Biochemist: The target is a probable chorismate pyruvate-lyase from bacteria: MTNWHLATSTMAPWRPWLIHHGSLTRLLSSRFPDFNVRRLRQAFDLPYRDEVAPLGLGGHERALVREVLLRSGSVPLVYAHTVIPSACLRGPWRQLAGLGNQSLGATLFADPRVERFPLAFRRVSRRHPLYLAAAPYLTEPAAALWARRSQFALAGHRLMVTEVFLPSVIRP

The starting nanobody, numbered sequentially along its chain, is: QVQLVETGGGLVQPGGSLRLSCTASGFSFSKYVMTWYRQAPGKQRELVAVIWVTGGYTNYTDSVRGRFTISRDNTKNMVYLQMNSLKPEDTAVYYCNVANRDSWGQGTQVTVSS

Backbone model:
């Protein structure tokens, strides 16, 4: 089983996408026609097991979970899974509860007060919840998918964004 | 225009079995990934099973793996969920769905109660 790790030289051909430090939304919209965001779900729910400790949450603590699909036309490119602790929504991140189909990434990178934490990477196997969440949007099954995640902080309040890259990103 | 109709739900005791069916129309069924989701009272809709276009490839959420089997019949535009060894926590409304589309049927209620 792999864990979340720093960038390695062996992530090709995915590496240029995975290590992109700017807005993924801006990158995708510049590379793919008809870029759009489809909200899949936004609700208070339990985070995934591997998200709890990094966010300092209790084992039964709910957070706002936002899931979106980043697309080119109807072609899925990236599945995104965001965890926003309740304390964030009572404070500096409160506008995120109302995003709808708007890009979270555009919001995060528009505010210079937002602190960005280092990216971490892993391959998620068919048993991982991130794989299961992305699976309906795979045209063909894959043994694993590349995922990246990072935390963002505003006034000391952290949220986590996780992105699972689908094969269409490198095989348009 | 996409229509999904789920049937086969019911009341069953723990350890029992049910087979759900979904009739699909309004799209080229054989070209699309099909899924089952479920939604328990007060909870969010969650993925249960996926069946890909290329036959034999499936995946399941961990809580149902080994107990539930998804299958499809492309000649009848149907997807199925065989549910064995049912538990009270499987109680939910079950929905089939066509991947990458935002259309839902009414679902079918499954209740597992002693």
């Amino acid at each position: 089983m792999t864990n979340w790790h720093l960038a390695t030289s062996t992530m090709a051909p995915w590496r240029p996408w995975l290590i992109h430090h700017g807005s993924l939304t801006r990158l995708l919209s510049s590379r793919f026609p008809d870029f759009n965001v489809r909200r899949l779900r936004q609700a208070f729910d339990l985070p995934y097991r591997d998200e709890v400790a990094p966010l300092g949450l209790g084992g039964h603590e709910r957070a706002l979970v936002r899931e979106v699909l980043l697309r080119s036309g109807s072609v899925p490119l990236v599945y995104a899974h965001t965890v926003i602790p309740s304390a964030c929504l009572r404070g500096p991140w409160r506008q995120l509860a109302g995003l709808g189909n708007q890009s979270l990434g555009a919001t995060l990178f528009a505010d210079p007060r937002v602190e960005r934490f280092p990216l971490a990477f892993r391959r998620v196997s068919r048993r991982h919840p991130l794989y299961l969440a992305a699976a309906p949007y795979l045209t063909e099954p894959a043994a694993a998918l590349w995922a990246r995640r990072s935390q963002f902080a505003l006034a000391g309040h952290r949220l986590m964004v996780t992105e699972v890259f689908l094969p269409s990103v490198i095989r348009p | 225009q996409v229509q999904l109709v789920e049937t086969g739900g019911g009341l069953v005791q723990p350890g029992g079995s049910l087979r759900l069916s979904c009739t699909a129309s309004g799209f080229s069924f054989s070209k699309y990934v099909m899924t089952w989701y479920r939604q328990a009272p007060g909870k969010q809709r969650e993925l249960v099973a996926v069946i890909w276009v290329t036959g034999g490839y499936t995946n399941y959420t961990d809580s149902v793996r080994g107990r539930f089997t998804i299958s499809r019949d492309n000649t009848k535009n149907m997807v199925y969920l065989q549910m064995n060894s049912l538990k009270p926590e499987d109680t939910a409304v079950y929905y089939c769905n066509v991947a990458n589309r935002d259309s839902w049927g009414q679902g079918t209620q499954v209740t597992v109660s002693s």

Structural biologist: All structures and binding effects here are computed by a model, not measured.

Biochemist: What does V33A do in the nanobody's CDR1?

Structural biologist: It underperforms in silico. V33 grazes the target's P136, L138 and T139, where a helix gives way to a loop, while alanine reaches only L138. The binder's D102 gains a salt bridge to target R38, but that apparently doesn't compensate for the smaller side chain.

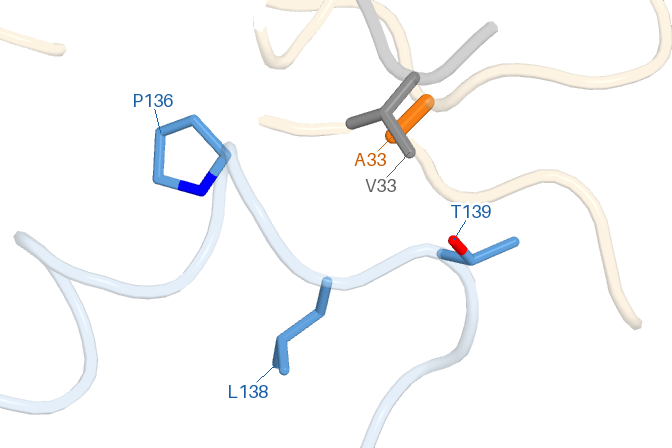
V33A beside target P136, L138 and T139, with the old side chain gray, the new one orange and the target's residues blue. These views use one predicted model apiece and draw its polar contacts as dashes; the description keeps to bonds found in a majority of the models.

Biochemist: How about V33L, T54G, N59D and A99V together?

Structural biologist: That is a large predicted loss. The model cannot place this mutant reliably, so there are no new contacts to read. The original N59 hydrogen-bonds to the backbone of target R126, and A99 rests on target P136, but I can't single out a swap.

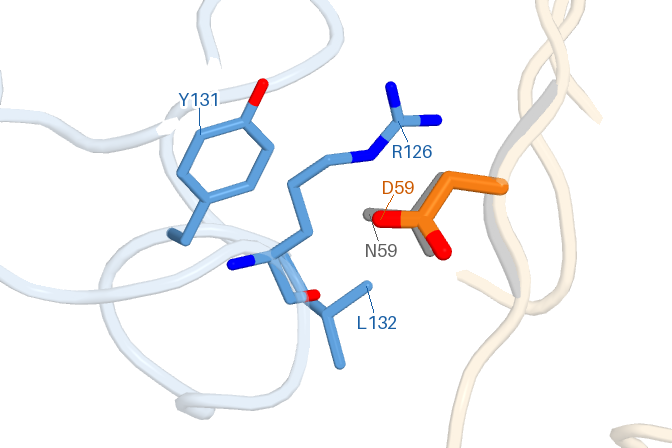
N59D, overlaid on the earlier design's pose, with target R126, Y131 and L132.

Biochemist: And N59F alone, in CDR2?

Structural biologist: It is much less likely to bind, by the model, and its position on the target is uncertain. Phenylalanine cannot make asparagine's hydrogen bond to the target's R126 backbone, and its ring may be too bulky there.

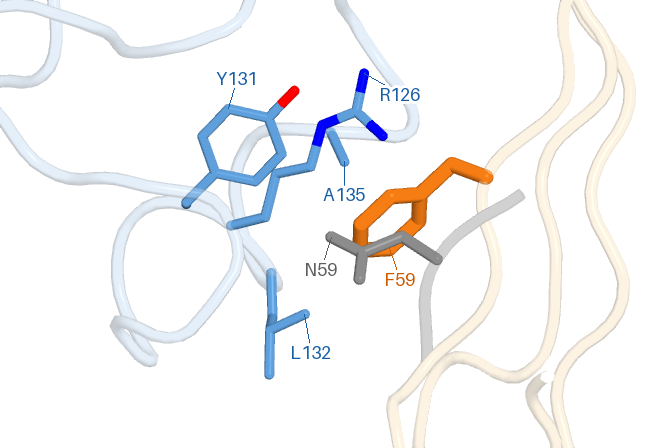
N59F with target R126, Y131, L132 and A135.

Biochemist: What happens with Y57R and N59D in CDR2, plus R101S and D102N in CDR3?

Structural biologist: Predicted affinity is about the same. R57 lies against target P141 as the tyrosine did, and D59 forms a salt bridge with target R126. S101 keeps the backbone hydrogen bond to target R38, which N102 also bonds to. However, the framework's D62 loses its salt bridge to target R127, so gains and losses may cancel. We keep the starting sequence.

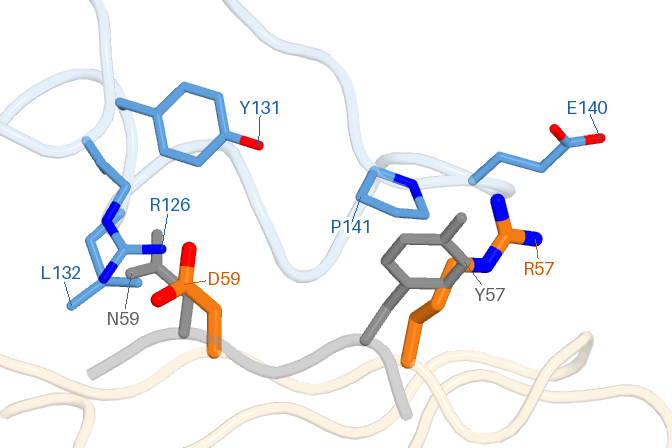
N59D and Y57R with target R126, Y131, L132, E140 and P141.

Biochemist: What about V33Y?

Structural biologist: This mutant is expected to be a far weaker binder, and no dependable pose emerges. Valine already brushes the target's P136, L138 and T139, so I infer that there is too little room for a tyrosine ring.

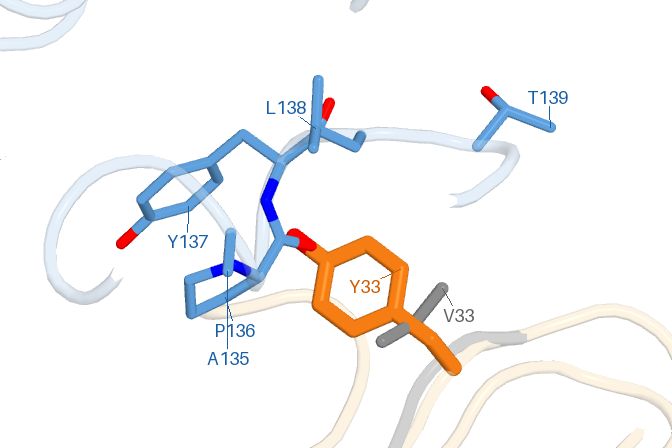
V33Y, overlaid on the earlier design's pose, with target A135, P136, Y137, L138 and T139.

Biochemist: And V33T?

Structural biologist: That swap is expected to enhance affinity. Threonine is about valine's size but carries a hydroxyl. It sits against target P136 and hydrogen-bonds to the L138 backbone, while the binder's W52 adds a bond to the target's A135 backbone and contact with T139. The site seems to suit a compact side chain that can satisfy a backbone polar group. This becomes the working design.

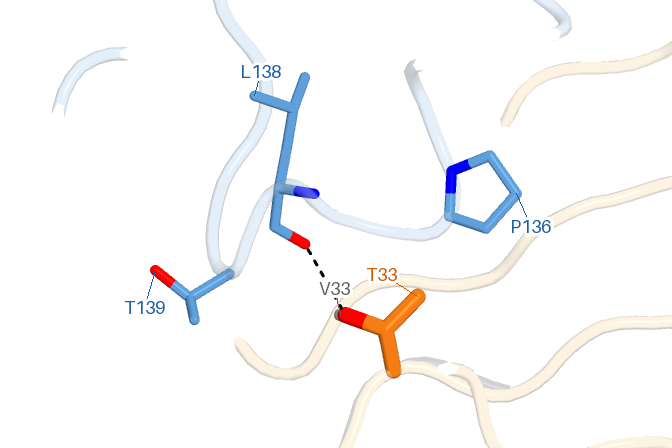
V33T with target P136, L138 and T139.

Biochemist: On that background, what do S28T, W52Y, V53G and R101S do?

Structural biologist: They make no real difference in silico, so we leave them out. Y52 covers much of tryptophan's patch, target L138, E140 and P141, and keeps the bond to the A135 backbone, though not the one to L138. T28 and G53 make no lasting contact. S101 still holds target R38 through its backbone, which needs no particular side chain.

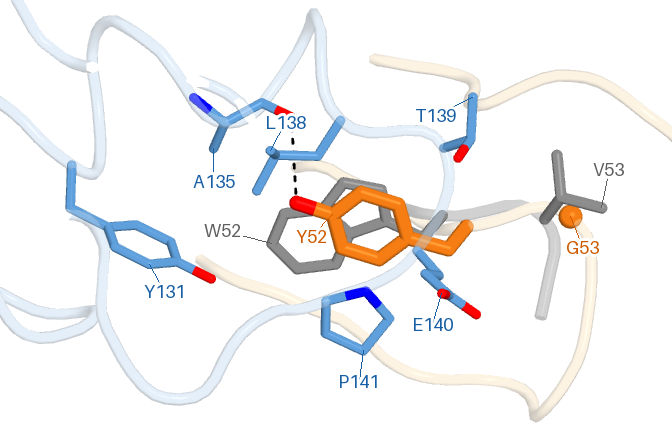
W52Y and V53G with target Y131, A135, L138, T139, E140 and P141.

Biochemist: What does A99V do by itself in CDR3?

Structural biologist: It is expected to reduce affinity sharply. In the working design, A99 nestles against target P136 and Y137 while its backbone hydrogen-bonds to R38. Valine keeps the nonpolar contacts but loses that bond. Its extra bulk probably nudges the CDR3 backbone out of position.

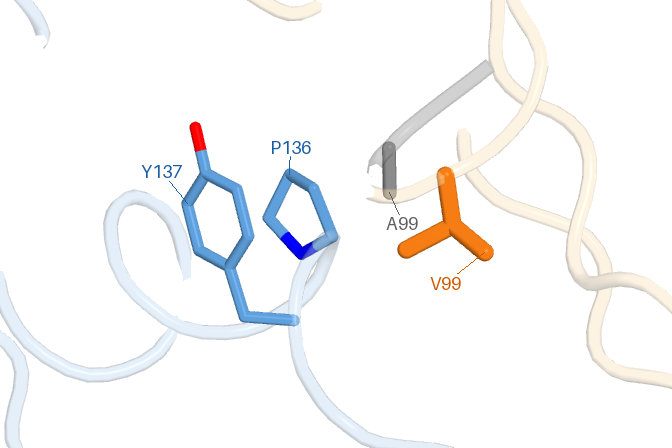
A99V with target P136 and Y137.

Biochemist: Suppose A99V comes with T33S, N59S and N100H?

Structural biologist: The mutant underperforms badly in silico, with no trustworthy placement. A99V is damaging alone and could be enough. Serine also lacks the methyl of T33 and the reach of N59, but those effects aren't separable, nor is that of replacing N100, which only skims target R38.

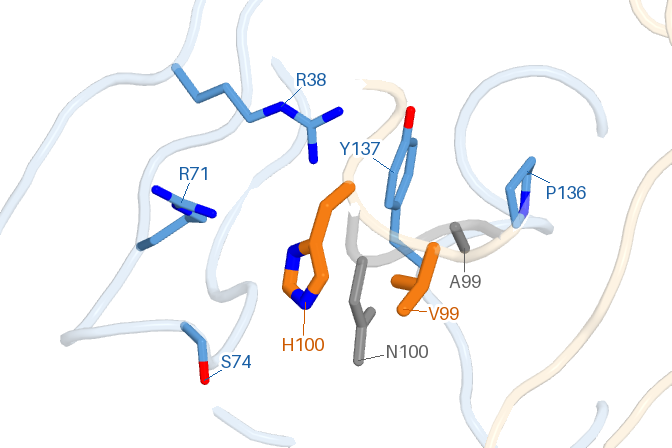
N100H and A99V, overlaid on the earlier design's pose, with target R38, R71, S74, P136 and Y137.

Biochemist: How do T33D, T54H, N59F and D102N fare?

Structural biologist: They bring a large predicted loss, and the model finds no convincing arrangement. N59F has already done that alone in the starting design. Aspartate also puts a charge where T33 meets target P136 and the L138 backbone, which may add to the trouble.

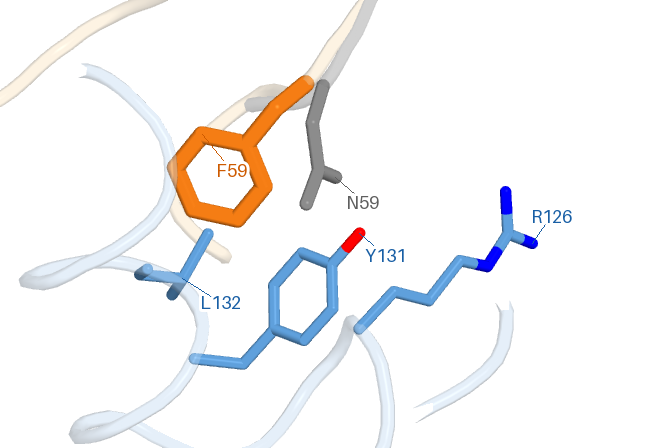
N59F, overlaid on the earlier design's pose, with target R126, Y131 and L132.

Biochemist: What about W52Y with nothing else?

Structural biologist: Predicted binding is essentially unchanged, and the working design keeps tryptophan. Tyrosine still lies along the target loop from L138 to P141, but loses the hydrogen bonds to the A135 and L138 backbones. Meanwhile, the binder's V53 pairs backbone to backbone with target T139, and its T54 bonds to E140. Either aromatic ring seems to serve.

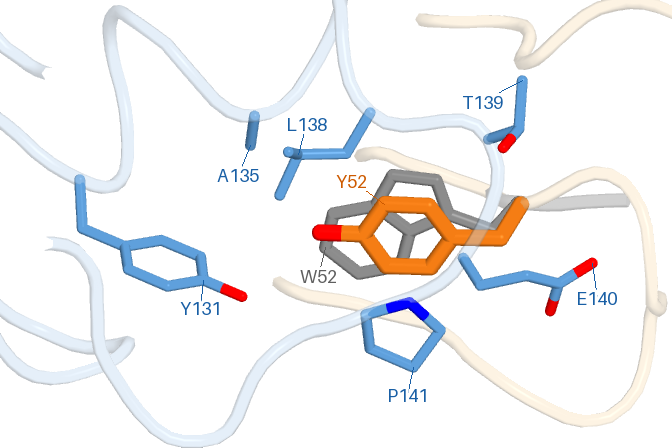
W52Y with target Y131, A135, L138, T139, E140 and P141.

Biochemist: And V50L, W52D, N59H and D102N?

Structural biologist: By the model, that mutant is far less likely to bind, and its pose is unresolved. Aspartate replaces the broad ring of W52 with a small negative group near target E140. That is a plausible cause, although the swaps at N59 and at V50, beside target A135 and P136, could also contribute.

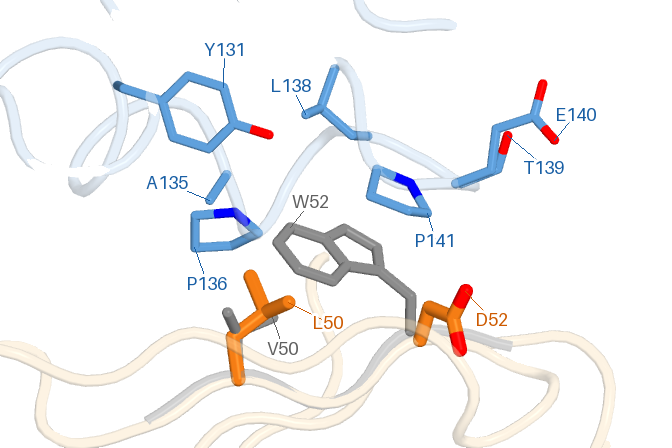
W52D and V50L, overlaid on the earlier design's pose, with target Y131, A135, P136, L138, T139, E140 and P141.

Biochemist: What comes of V53H, Y57M, N59K and D102E?

Structural biologist: A much weaker binder is expected, again without a reliable pose. Lysine brings positive charge toward the target's R126 and R127, where N59 had a backbone hydrogen bond. Repulsion is possible, but this mutant doesn't isolate it.

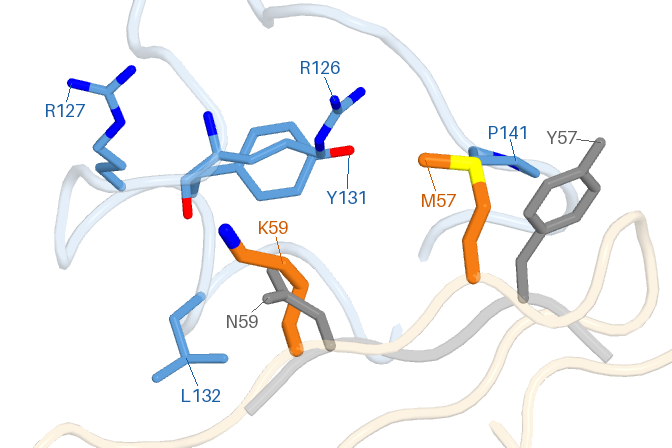
N59K and Y57M with target R126, R127, Y131, L132 and P141.

Biochemist: How about W52M, V53A, A99Y and D102W?

Structural biologist: Together they are expected to reduce affinity greatly. M52 keeps most of tryptophan's contacts but loses its hydrogen bonds. Y99 reaches target P76, Y137 and T139, giving up P136 and the backbone bond to R38. W102 spreads over target R38, L40, L69 and R71, while the binder's D62 loses its salt bridge to R127. The added nonpolar contact apparently can't replace the lost polar links.

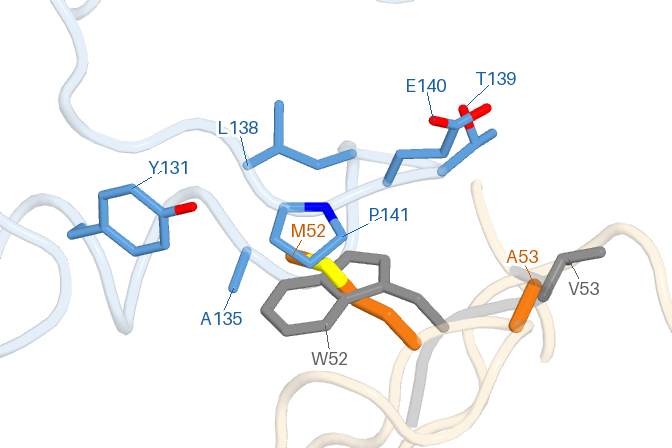
W52M and V53A with target Y131, A135, L138, T139, E140 and P141.

Biochemist: What does Y57G do in CDR2?

Structural biologist: It outperforms the working design in silico. Tyrosine leans on target P141, whereas glycine has no stable contact. Elsewhere, the binder's V50 now meets target A135, and V53 makes a backbone-to-backbone hydrogen bond with T139. Removing the side chain may let CDR2 settle against the target loop. The working design now carries V33T and Y57G.

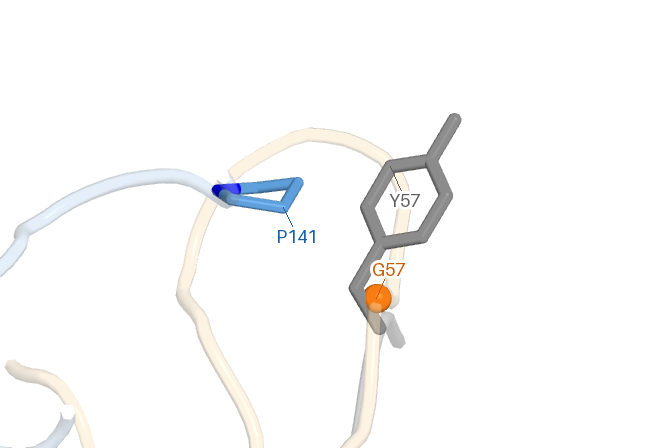
Y57G with target P141.

Biochemist: What if we add W52Y, V53A, T54S and N100V?

Structural biologist: That is a predicted gain, and all four carry forward. Y52 covers target A135 and L138 through P141, without tryptophan's hydrogen bonds. A53 keeps the backbone pairing with target T139, and S54 joins it. V100 trades a hydrogen bond to target R38 for nonpolar contact with Y137, while the binder's A99 regains its backbone bond to R38. W52Y alone was neutral on an earlier background, and no one swap can take the credit.

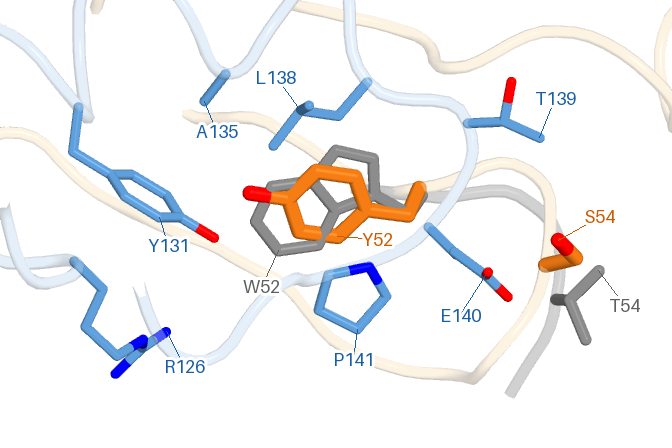
W52Y and T54S with target R126, Y131, A135, L138, T139, E140 and P141.

Biochemist: And D102S in CDR3?

Structural biologist: It performs about equally in silico, so aspartate stays. D102 forms a salt bridge with target R38, and serine substitutes a hydrogen bond, while the binder's T35 regains contact with target P136. The charge seems dispensable here.

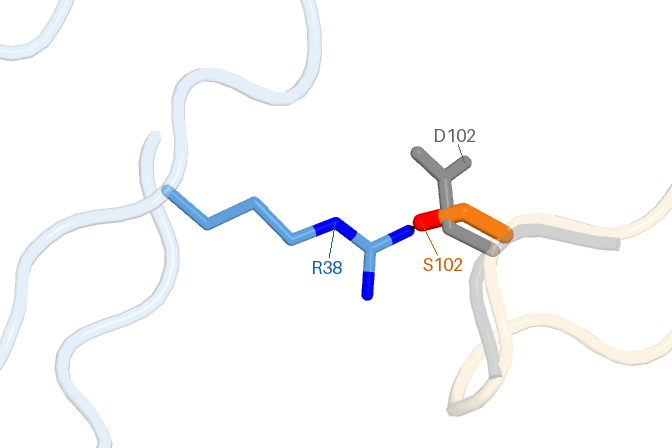
D102S with target R38.

Biochemist: Which design comes out best overall?

Structural biologist: The one with V33T, W52Y, V53A, T54S, Y57G and N100V. It has a confidently modelled interface and is expected to be a much stronger binder than the start: QVQLVETGGGLVQPGGSLRLSCTASGFSFSKYTMTWYRQAPGKQRELVAVIYASGGGTNYTDSVRGRFTISRDNTKNMVYLQMNSLKPEDTAVYYCNVAVRDSWGQGTQVTVSS

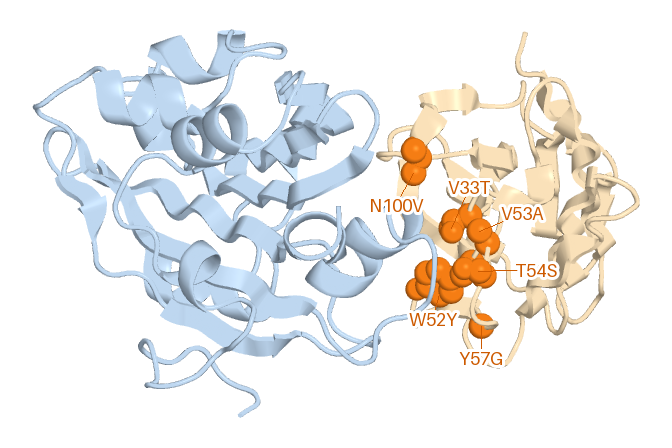
The whole final complex, with the target pale blue, the binder pale orange and side chains that differ from the start as orange spheres.

Biochemist: So what does this target want from a binder?

Structural biologist: The predictions favor a close fit along the target's A135 to P141, with hydrogen bonds to its backbone. On the binder, that means threonine at 33, tryptophan or tyrosine at 52, and glycine at 57. Small residues at 53 and 54 pair with target T139, and valine at 100 meets Y137, though those swaps gain only as part of a group.

On one flank, the model favors alanine at binder position 99, with its backbone bonded to target R38, and accepts aspartate or serine at 102. On the other, it favors asparagine at 59 by target R126, with aspartate tolerated in one combination, while the framework's D62 pairs with R127.

The clearest things to avoid are alanine or tyrosine at 33, phenylalanine at 59 and valine at 99. Nonaromatic residues at 52 and lysine at 59 are also suspect, but appear only alongside other swaps.